User: The target is a DUF3850 domain-containing protein.

Target sequence: MCTVHELKIGPMFFSEVLSGNKKAEFRINDREFKCGDFLMLREWEGEYTGNQFIVRITHILEVSNLVSDCSNWVMLSIEPINDQSASVKG

Starting antibody Fv: VH: QVQLVQSGAEVKKPGASVKVSCKASGYTFTTYPINWVRQAPRQGLEWMGMIRLKSGTTRYAQKFKDRVTMTRDTSTSTVYMELSSLRSEDTAVYYCARYGTYKGISIPFGYWGQGTLVTVSS VL: DIVMTQTPLSLSVTPGQPASISCRSSESLNEELRALLLYWYLHKPGQPPQLLIYLASHRFSGVPDRFSGSGSGTDFTLKISRVEAEDVGVYYCMQFILILSTFGGGTKVEIK

Numbering is sequential along each chain, with H: and L: marking the binder's heavy and light chains and no prefix on target residues. All structures and binding effects here are computed, and none is measured.

Is L:F96Q beneficial, detrimental, or neutral?

Model: It is predicted to be beneficial. In CDR-L3, L:Phe96 rests against Met40 and Gln52 on the target's strands. Glutamine only grazes Gln52, and the binder shifts its position. Since the design improves despite losing this packing, the rigid ring may have obstructed a better fit. This mutant becomes the parent sequence.

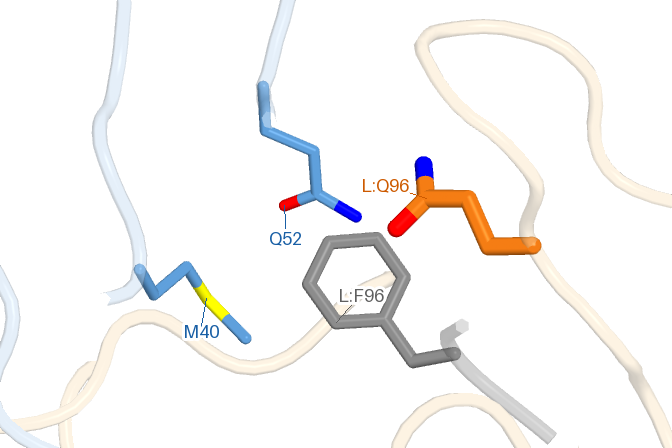
L:F96Q beside Met40 and Gln52, with the old side chain gray, the new one orange and target residues blue. Dashes in these pictures mark polar contacts in a single prediction; the text counts only contacts that most of the models share.

User: Suppose L:L36V were introduced. What would happen to binding?

Model: It would probably weaken sharply. L:Leu36 in CDR-L1 sits against a hydrophobic patch formed by Phe38, Ile54 and Ile81, and with valine the binder cannot be placed reliably. Valine is also nonpolar, but it is one carbon shorter and may not reach across the patch. Leucine stays.

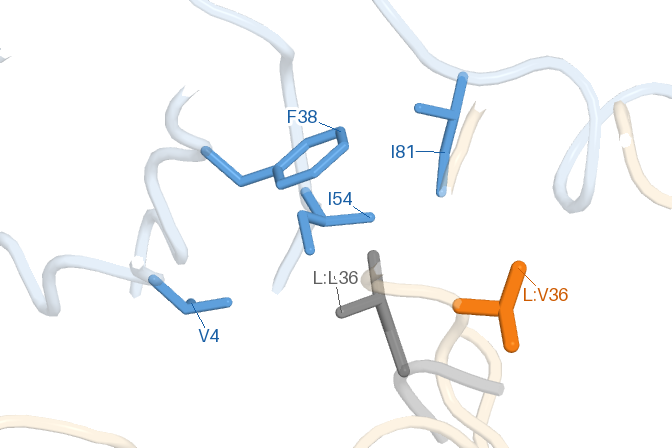
L:L36V with target residues Val4, Phe38, Ile54 and Ile81.

User: What happens to affinity when L:L55D is introduced?

Model: Predicted affinity falls. L:Leu55 in CDR-L2 makes a nonpolar contact with Val4, while the aspartate mutant has no dependable binding geometry. A likely reason is the cost of taking a carboxylate out of water and setting it against a hydrocarbon side chain. The parent sequence is unchanged.

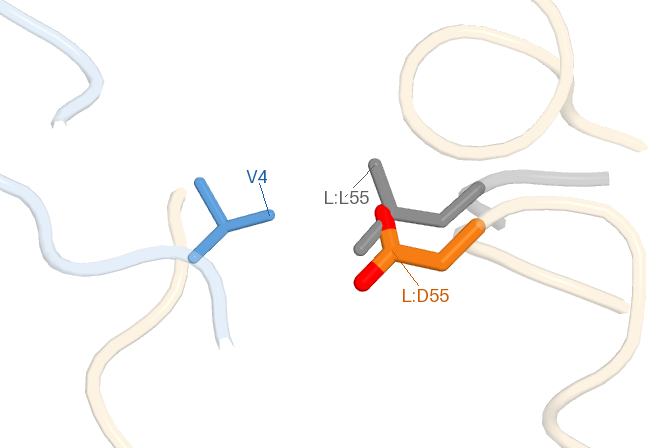
L:L55D with target residue Val4.

User: Which label fits L:I99W: beneficial, detrimental, or neutral?

Model: Beneficial, by prediction. L:Ile99 in CDR-L3 lies against Gly50 and Asn51. Tryptophan keeps the Asn51 contact and adds a backbone hydrogen bond to it. The binder also moves, bringing H:Met50 onto Gly50, L:Glu32 onto Phe38 and L:Ile97 onto Ser87. The large indole may help by changing how the loop is seated. The mutation is carried forward.

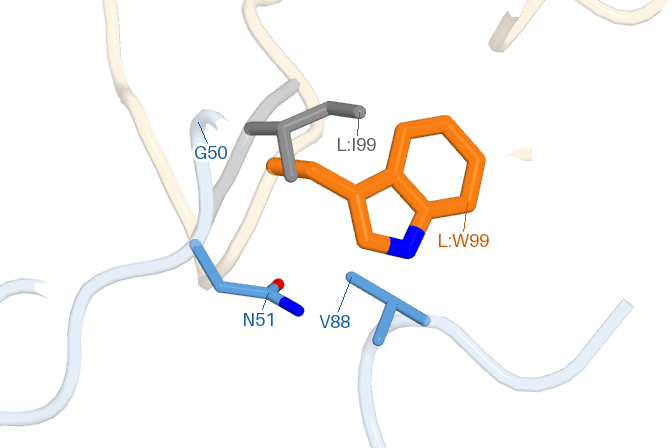
L:I99W with target residues Gly50, Asn51 and Val88.

User: If L:H58N were introduced, how would binding respond?

Model: Probably with little change. Neither histidine nor asparagine holds a lasting target contact from this CDR-L2 position. Elsewhere, L:Gln96 gains a hydrogen bond to Gln52 and L:Leu98 meets Phe14, while L:Glu32 loses its salt bridge with Arg56, and these changes may cancel. The parent sequence keeps histidine.

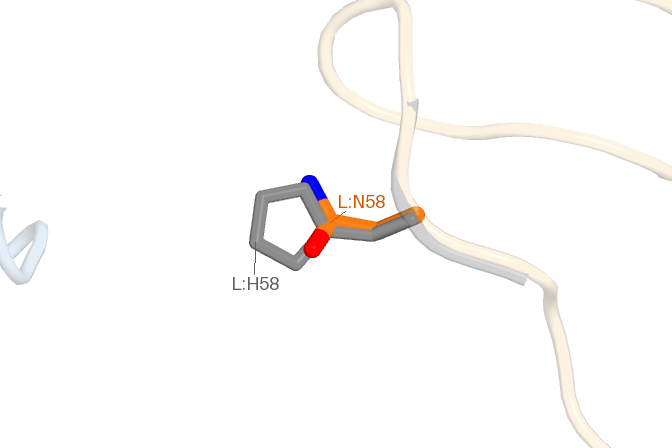
L:H58N, with no target residue near enough to be shown.

User: What does H:P33L do to affinity?

Model: Computed affinity falls steeply. H:Pro33 in CDR-H1 lies against Tyr48 in a target loop, and the leucine mutant yields no trustworthy pose. Proline's compact ring suits an aromatic face and restrains the backbone, so leucine may be both too bulky and too flexible here. Proline is retained.

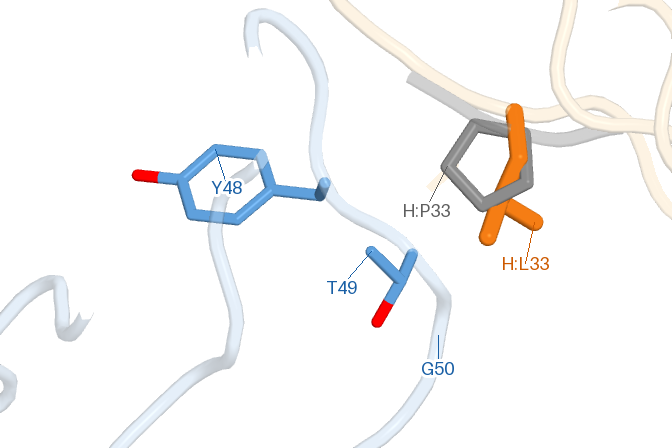
H:P33L with target residues Tyr48, Thr49 and Gly50.

User: Would you call L:L100I beneficial, detrimental, or neutral?

Model: Detrimental, in the prediction. L:Leu100 in CDR-L3 touches Val88, whereas isoleucine finds no steady partner. The hydrogen bond from H:Ser106 to Arg42 also disappears, as do the contacts of L:Leu33 with Gln84 and L:Ile97 with Ser87. The two side chains are the same size, which suggests that branching next to the backbone is the problem. The mutation is dropped.

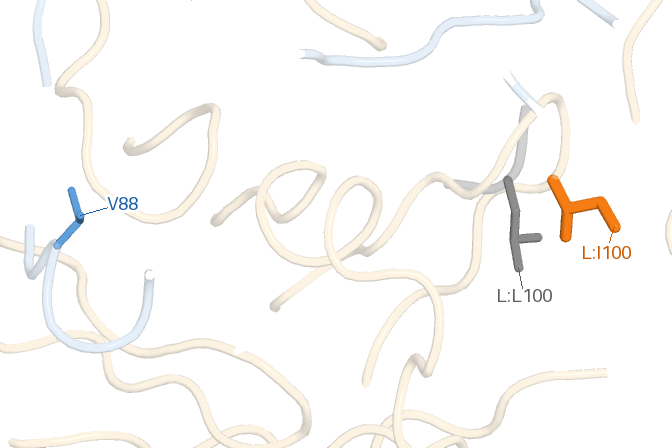
L:L100I with target residue Val88.

User: Suppose the binder carried H:R59S. What would happen to binding?

Model: It would probably weaken. H:Arg59 in CDR-H2 only brushes Asn51, and serine loses even that. The larger change is at H:Arg52, which gains a hydrogen bond to the Thr49 backbone but loses its salt bridges with Glu45 and Glu47 and its packing against Glu47. H:Arg59 may therefore help indirectly, by favoring that arrangement, and it stays.

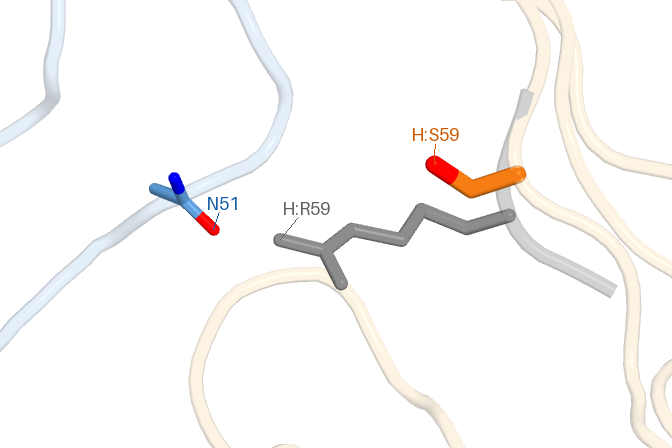
H:R59S with target residue Asn51.

User: What happens to affinity with L:Q96F?

Model: It is predicted to drop greatly. L:Gln96 now rests against Gln52, and restoring phenylalanine leaves the binder without a convincing placement. This agrees with the earlier comparison at this CDR-L3 position, where the flexible, polar side chain seems easier to accommodate than the ring. Glutamine remains.

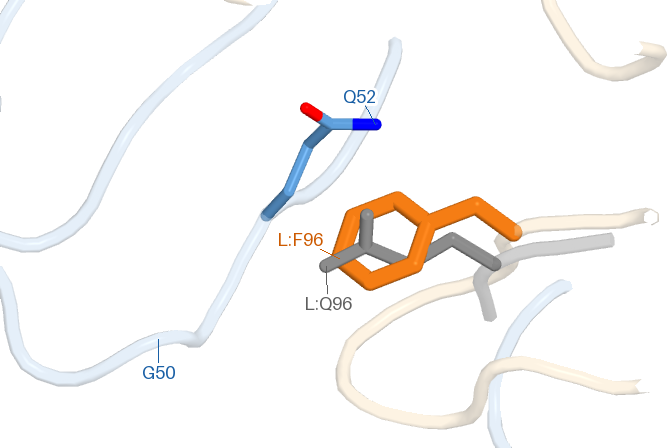
L:Q96F with target residues Gly50 and Gln52.

User: Choose a label for H:R52G: beneficial, detrimental, or neutral.

Model: The prediction is detrimental. H:Arg52 in CDR-H2 forms salt bridges with Glu45 and Glu47 and lies along Glu47 and Thr49. Glycine keeps only a faint contact with Glu47. Removing the long, positive side chain presumably leaves this acidic loop without its charge partner. The parent sequence keeps arginine.

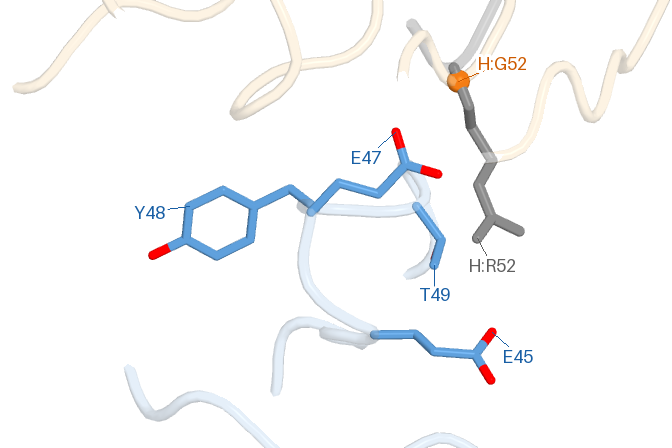
H:R52G with target residues Glu45, Glu47, Tyr48 and Thr49.

User: What would happen to binding if L:E27T were introduced?

Model: Probably very little. L:Glu27 in CDR-L1 touches Ser87 and hydrogen bonds to it, while threonine makes no persistent contact. That bond seems to be worth little, perhaps because water can satisfy both partners about as well. The mutation is not adopted.

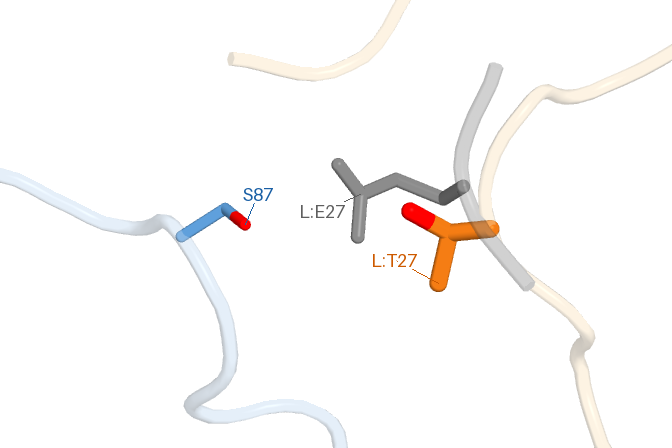
L:E27T with target residue Ser87.

User: How does affinity respond to H:I105V?

Model: Modelled affinity falls sharply. H:Ile105 in CDR-H3 sits against Val4, and valine keeps that contact while adding Met40. Elsewhere, L:Leu98 gains Phe14 and L:Ile97 loses Ser87. These contacts do not explain so large a penalty for removing one carbon. Isoleucine stays.

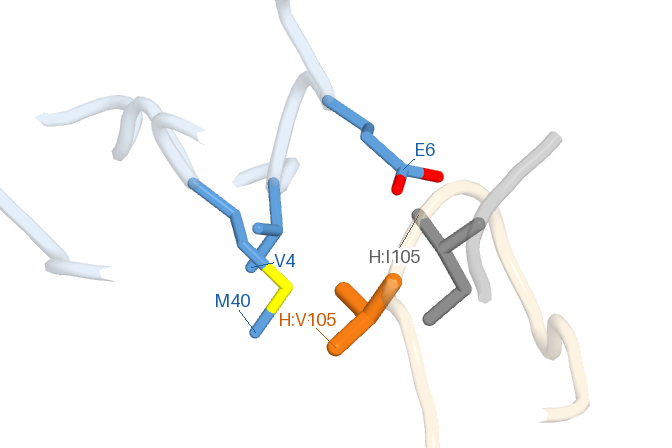
H:I105V with target residues Val4, Glu6 and Met40.

User: Is L:L33V beneficial, detrimental, or neutral?

Model: It is predicted to be neutral. L:Leu33 in CDR-L1 contacts Ile54, Ile81 and Gln84, whereas valine just skims Ile81 and Asn82, and L:Ile97 loses Ser87. The same substitution is very costly at L:Leu36, so these two leucines appear to matter unequally despite sharing partners. The parent sequence is unchanged.

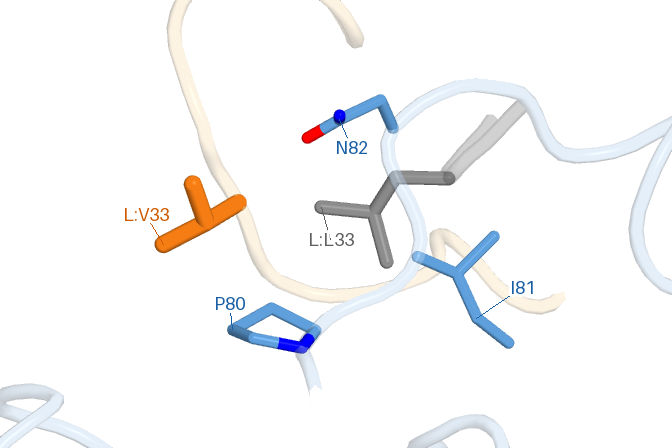
L:L33V with target residues Pro80, Ile81 and Asn82, the old binder overlaid on the new pose.

User: Suppose L:E31P were introduced. What would binding do?

Model: It would likely improve. L:Glu31 in CDR-L1 has no stable target contact, and proline only grazes Ile81, but the binder settles differently. L:Glu32 exchanges Phe38 and its Arg56 salt bridge for contacts with Phe53 and Pro80, L:Leu33 leaves Ile54, and H:Tyr99 gains a hydrogen bond to Gln52. Proline restricts the backbone and may favor a loop shape that fits better. This mutant becomes the parent sequence.

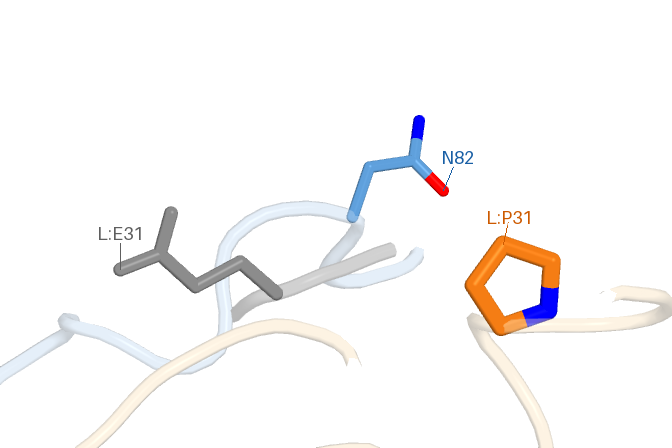
L:E31P with target residue Asn82, the old binder overlaid on the new pose.

User: What happens to affinity when H:Y99E is introduced?

Model: Predicted affinity rises. H:Tyr99 in CDR-H3 leans on Arg42 and hydrogen bonds to Gln52, and glutamate replaces both interactions with a salt bridge to Arg42. L:Arg34 also pairs with Asp83, while H:Ser106 loses a hydrogen bond to Glu6 and L:Glu32 leaves Pro80. The new charge pairs plausibly outweigh those losses. The mutation is carried forward.

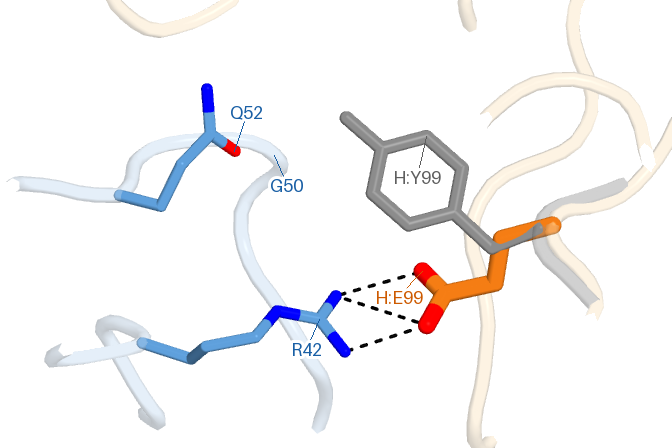
H:Y99E with target residues Arg42, Gly50 and Gln52.

User: Which label suits H:S106R: beneficial, detrimental, or neutral?

Model: Strongly detrimental, by prediction. H:Ser106 in CDR-H3 makes a backbone hydrogen bond to Glu6 and touches Arg42. Arginine keeps both and adds a hydrogen bond to Gln52, but it puts a positive charge beside Arg42.

The binder shifts, and CDR-L1 changes partners. L:Asn30 meets Ile81, L:Glu32 and L:Leu33 leave Phe53 for Phe38 and Ile54 respectively, and L:Arg34 loses its bridge to Asp83. Repulsion and added bulk are the likely causes. Serine stays.

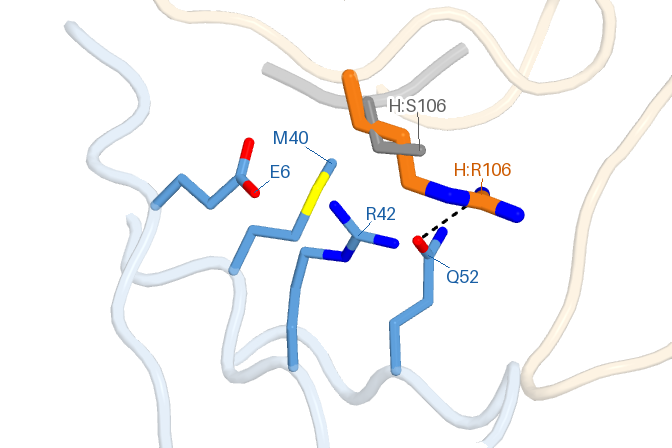
H:S106R with target residues Glu6, Met40, Arg42 and Gln52.

User: If the binder carried L:H58L, what would happen to binding?

Model: Little change is expected. L:His58 has no regular partner, while leucine reaches Val88, Lys89 and Gly90 at the target's C-terminus. L:Glu32 regains Pro80, but the salt bridge between L:Arg34 and Asp83 is lost. Contacts with a possibly mobile chain end may be worth little, or the lost bridge may offset them. Histidine is retained.

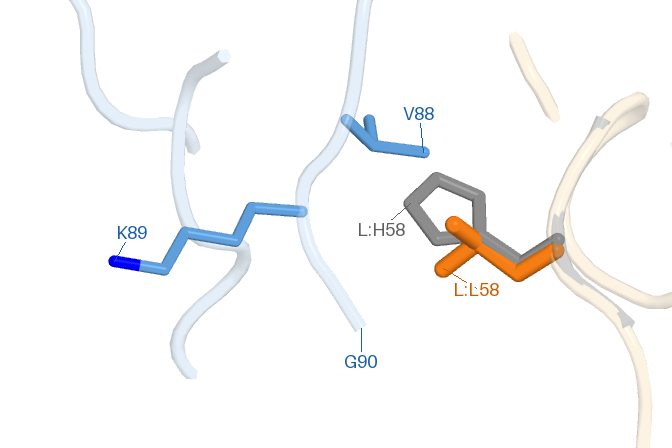
L:H58L with target residues Val88, Lys89 and Gly90.

User: What does L:W99I do to affinity?

Model: Computed affinity falls a long way. L:Trp99 makes a backbone hydrogen bond to Asn51, whereas isoleucine only rests on Gly50. Neighboring L:Leu98 loses its Asn51 contact and its backbone hydrogen bond to Gln52, and L:Arg34 parts from Asp83. This supports the idea that tryptophan helps align CDR-L3 with the target strand. Tryptophan stays.

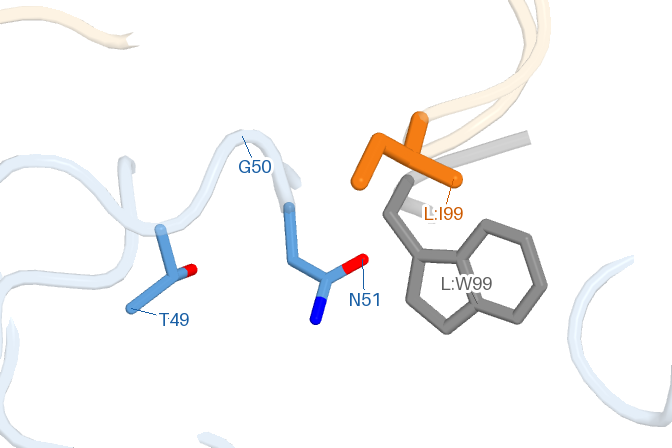
L:W99I with target residues Thr49, Gly50 and Asn51.

User: Which design ranks best overall?

Model: The one combining L:F96Q, L:I99W, L:E31P and H:Y99E. It is predicted to bind far better than the starting design, and its interface is modelled with confidence.

Its sequence: VH: QVQLVQSGAEVKKPGASVKVSCKASGYTFTTYPINWVRQAPRQGLEWMGMIRLKSGTTRYAQKFKDRVTMTRDTSTSTVYMELSSLRSEDTAVYYCAREGTYKGISIPFGYWGQGTLVTVSS VL: DIVMTQTPLSLSVTPGQPASISCRSSESLNPELRALLLYWYLHKPGQPPQLLIYLASHRFSGVPDRFSGSGSGTDFTLKISRVEAEDVGVYYCMQQILWLSTFGGGTKVEIK

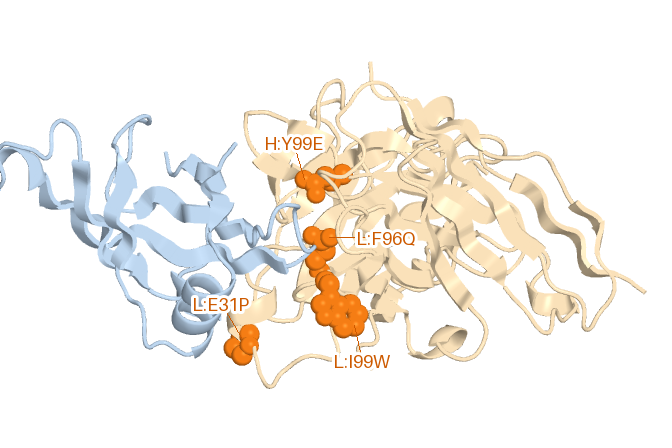
The whole final complex, with the target pale blue, the binder pale orange and side chains that differ from the start as orange spheres.

User: What does this target want from a binder?

Model: The predictions favor matched charges on the heavy chain: positive H:Arg52 against Glu45 and Glu47, apparently supported by H:Arg59, and negative H:Glu99 against Arg42. The target loop is also held by hydrogen bonds from H:Leu53, H:Lys54 and H:Ser55 to Glu47, and by H:Thr31, H:Tyr32 and compact H:Pro33 around Tyr48.

On the nonpolar surfaces, they favor aliphatic side chains with enough reach: L:Leu36 against Phe38, Ile54 and Ile81, and L:Leu55 and H:Ile105 against Val4. In CDR-L3 they prefer polar L:Gln96, large aromatic L:Trp99 and L:Leu100, with the loop making backbone hydrogen bonds to Asn51 and Gln52. In CDR-L1 they prefer rigid L:Pro31. The substitutions tried at L:Glu27, L:Leu33 and L:His58 make little difference.

The predictions argue against a bulky positive residue replacing H:Ser106 beside Arg42, an acid facing Val4, and phenylalanine in place of L:Gln96. They also disfavor some seemingly conservative swaps, namely valine for L:Leu36 or H:Ile105 and isoleucine for L:Leu100.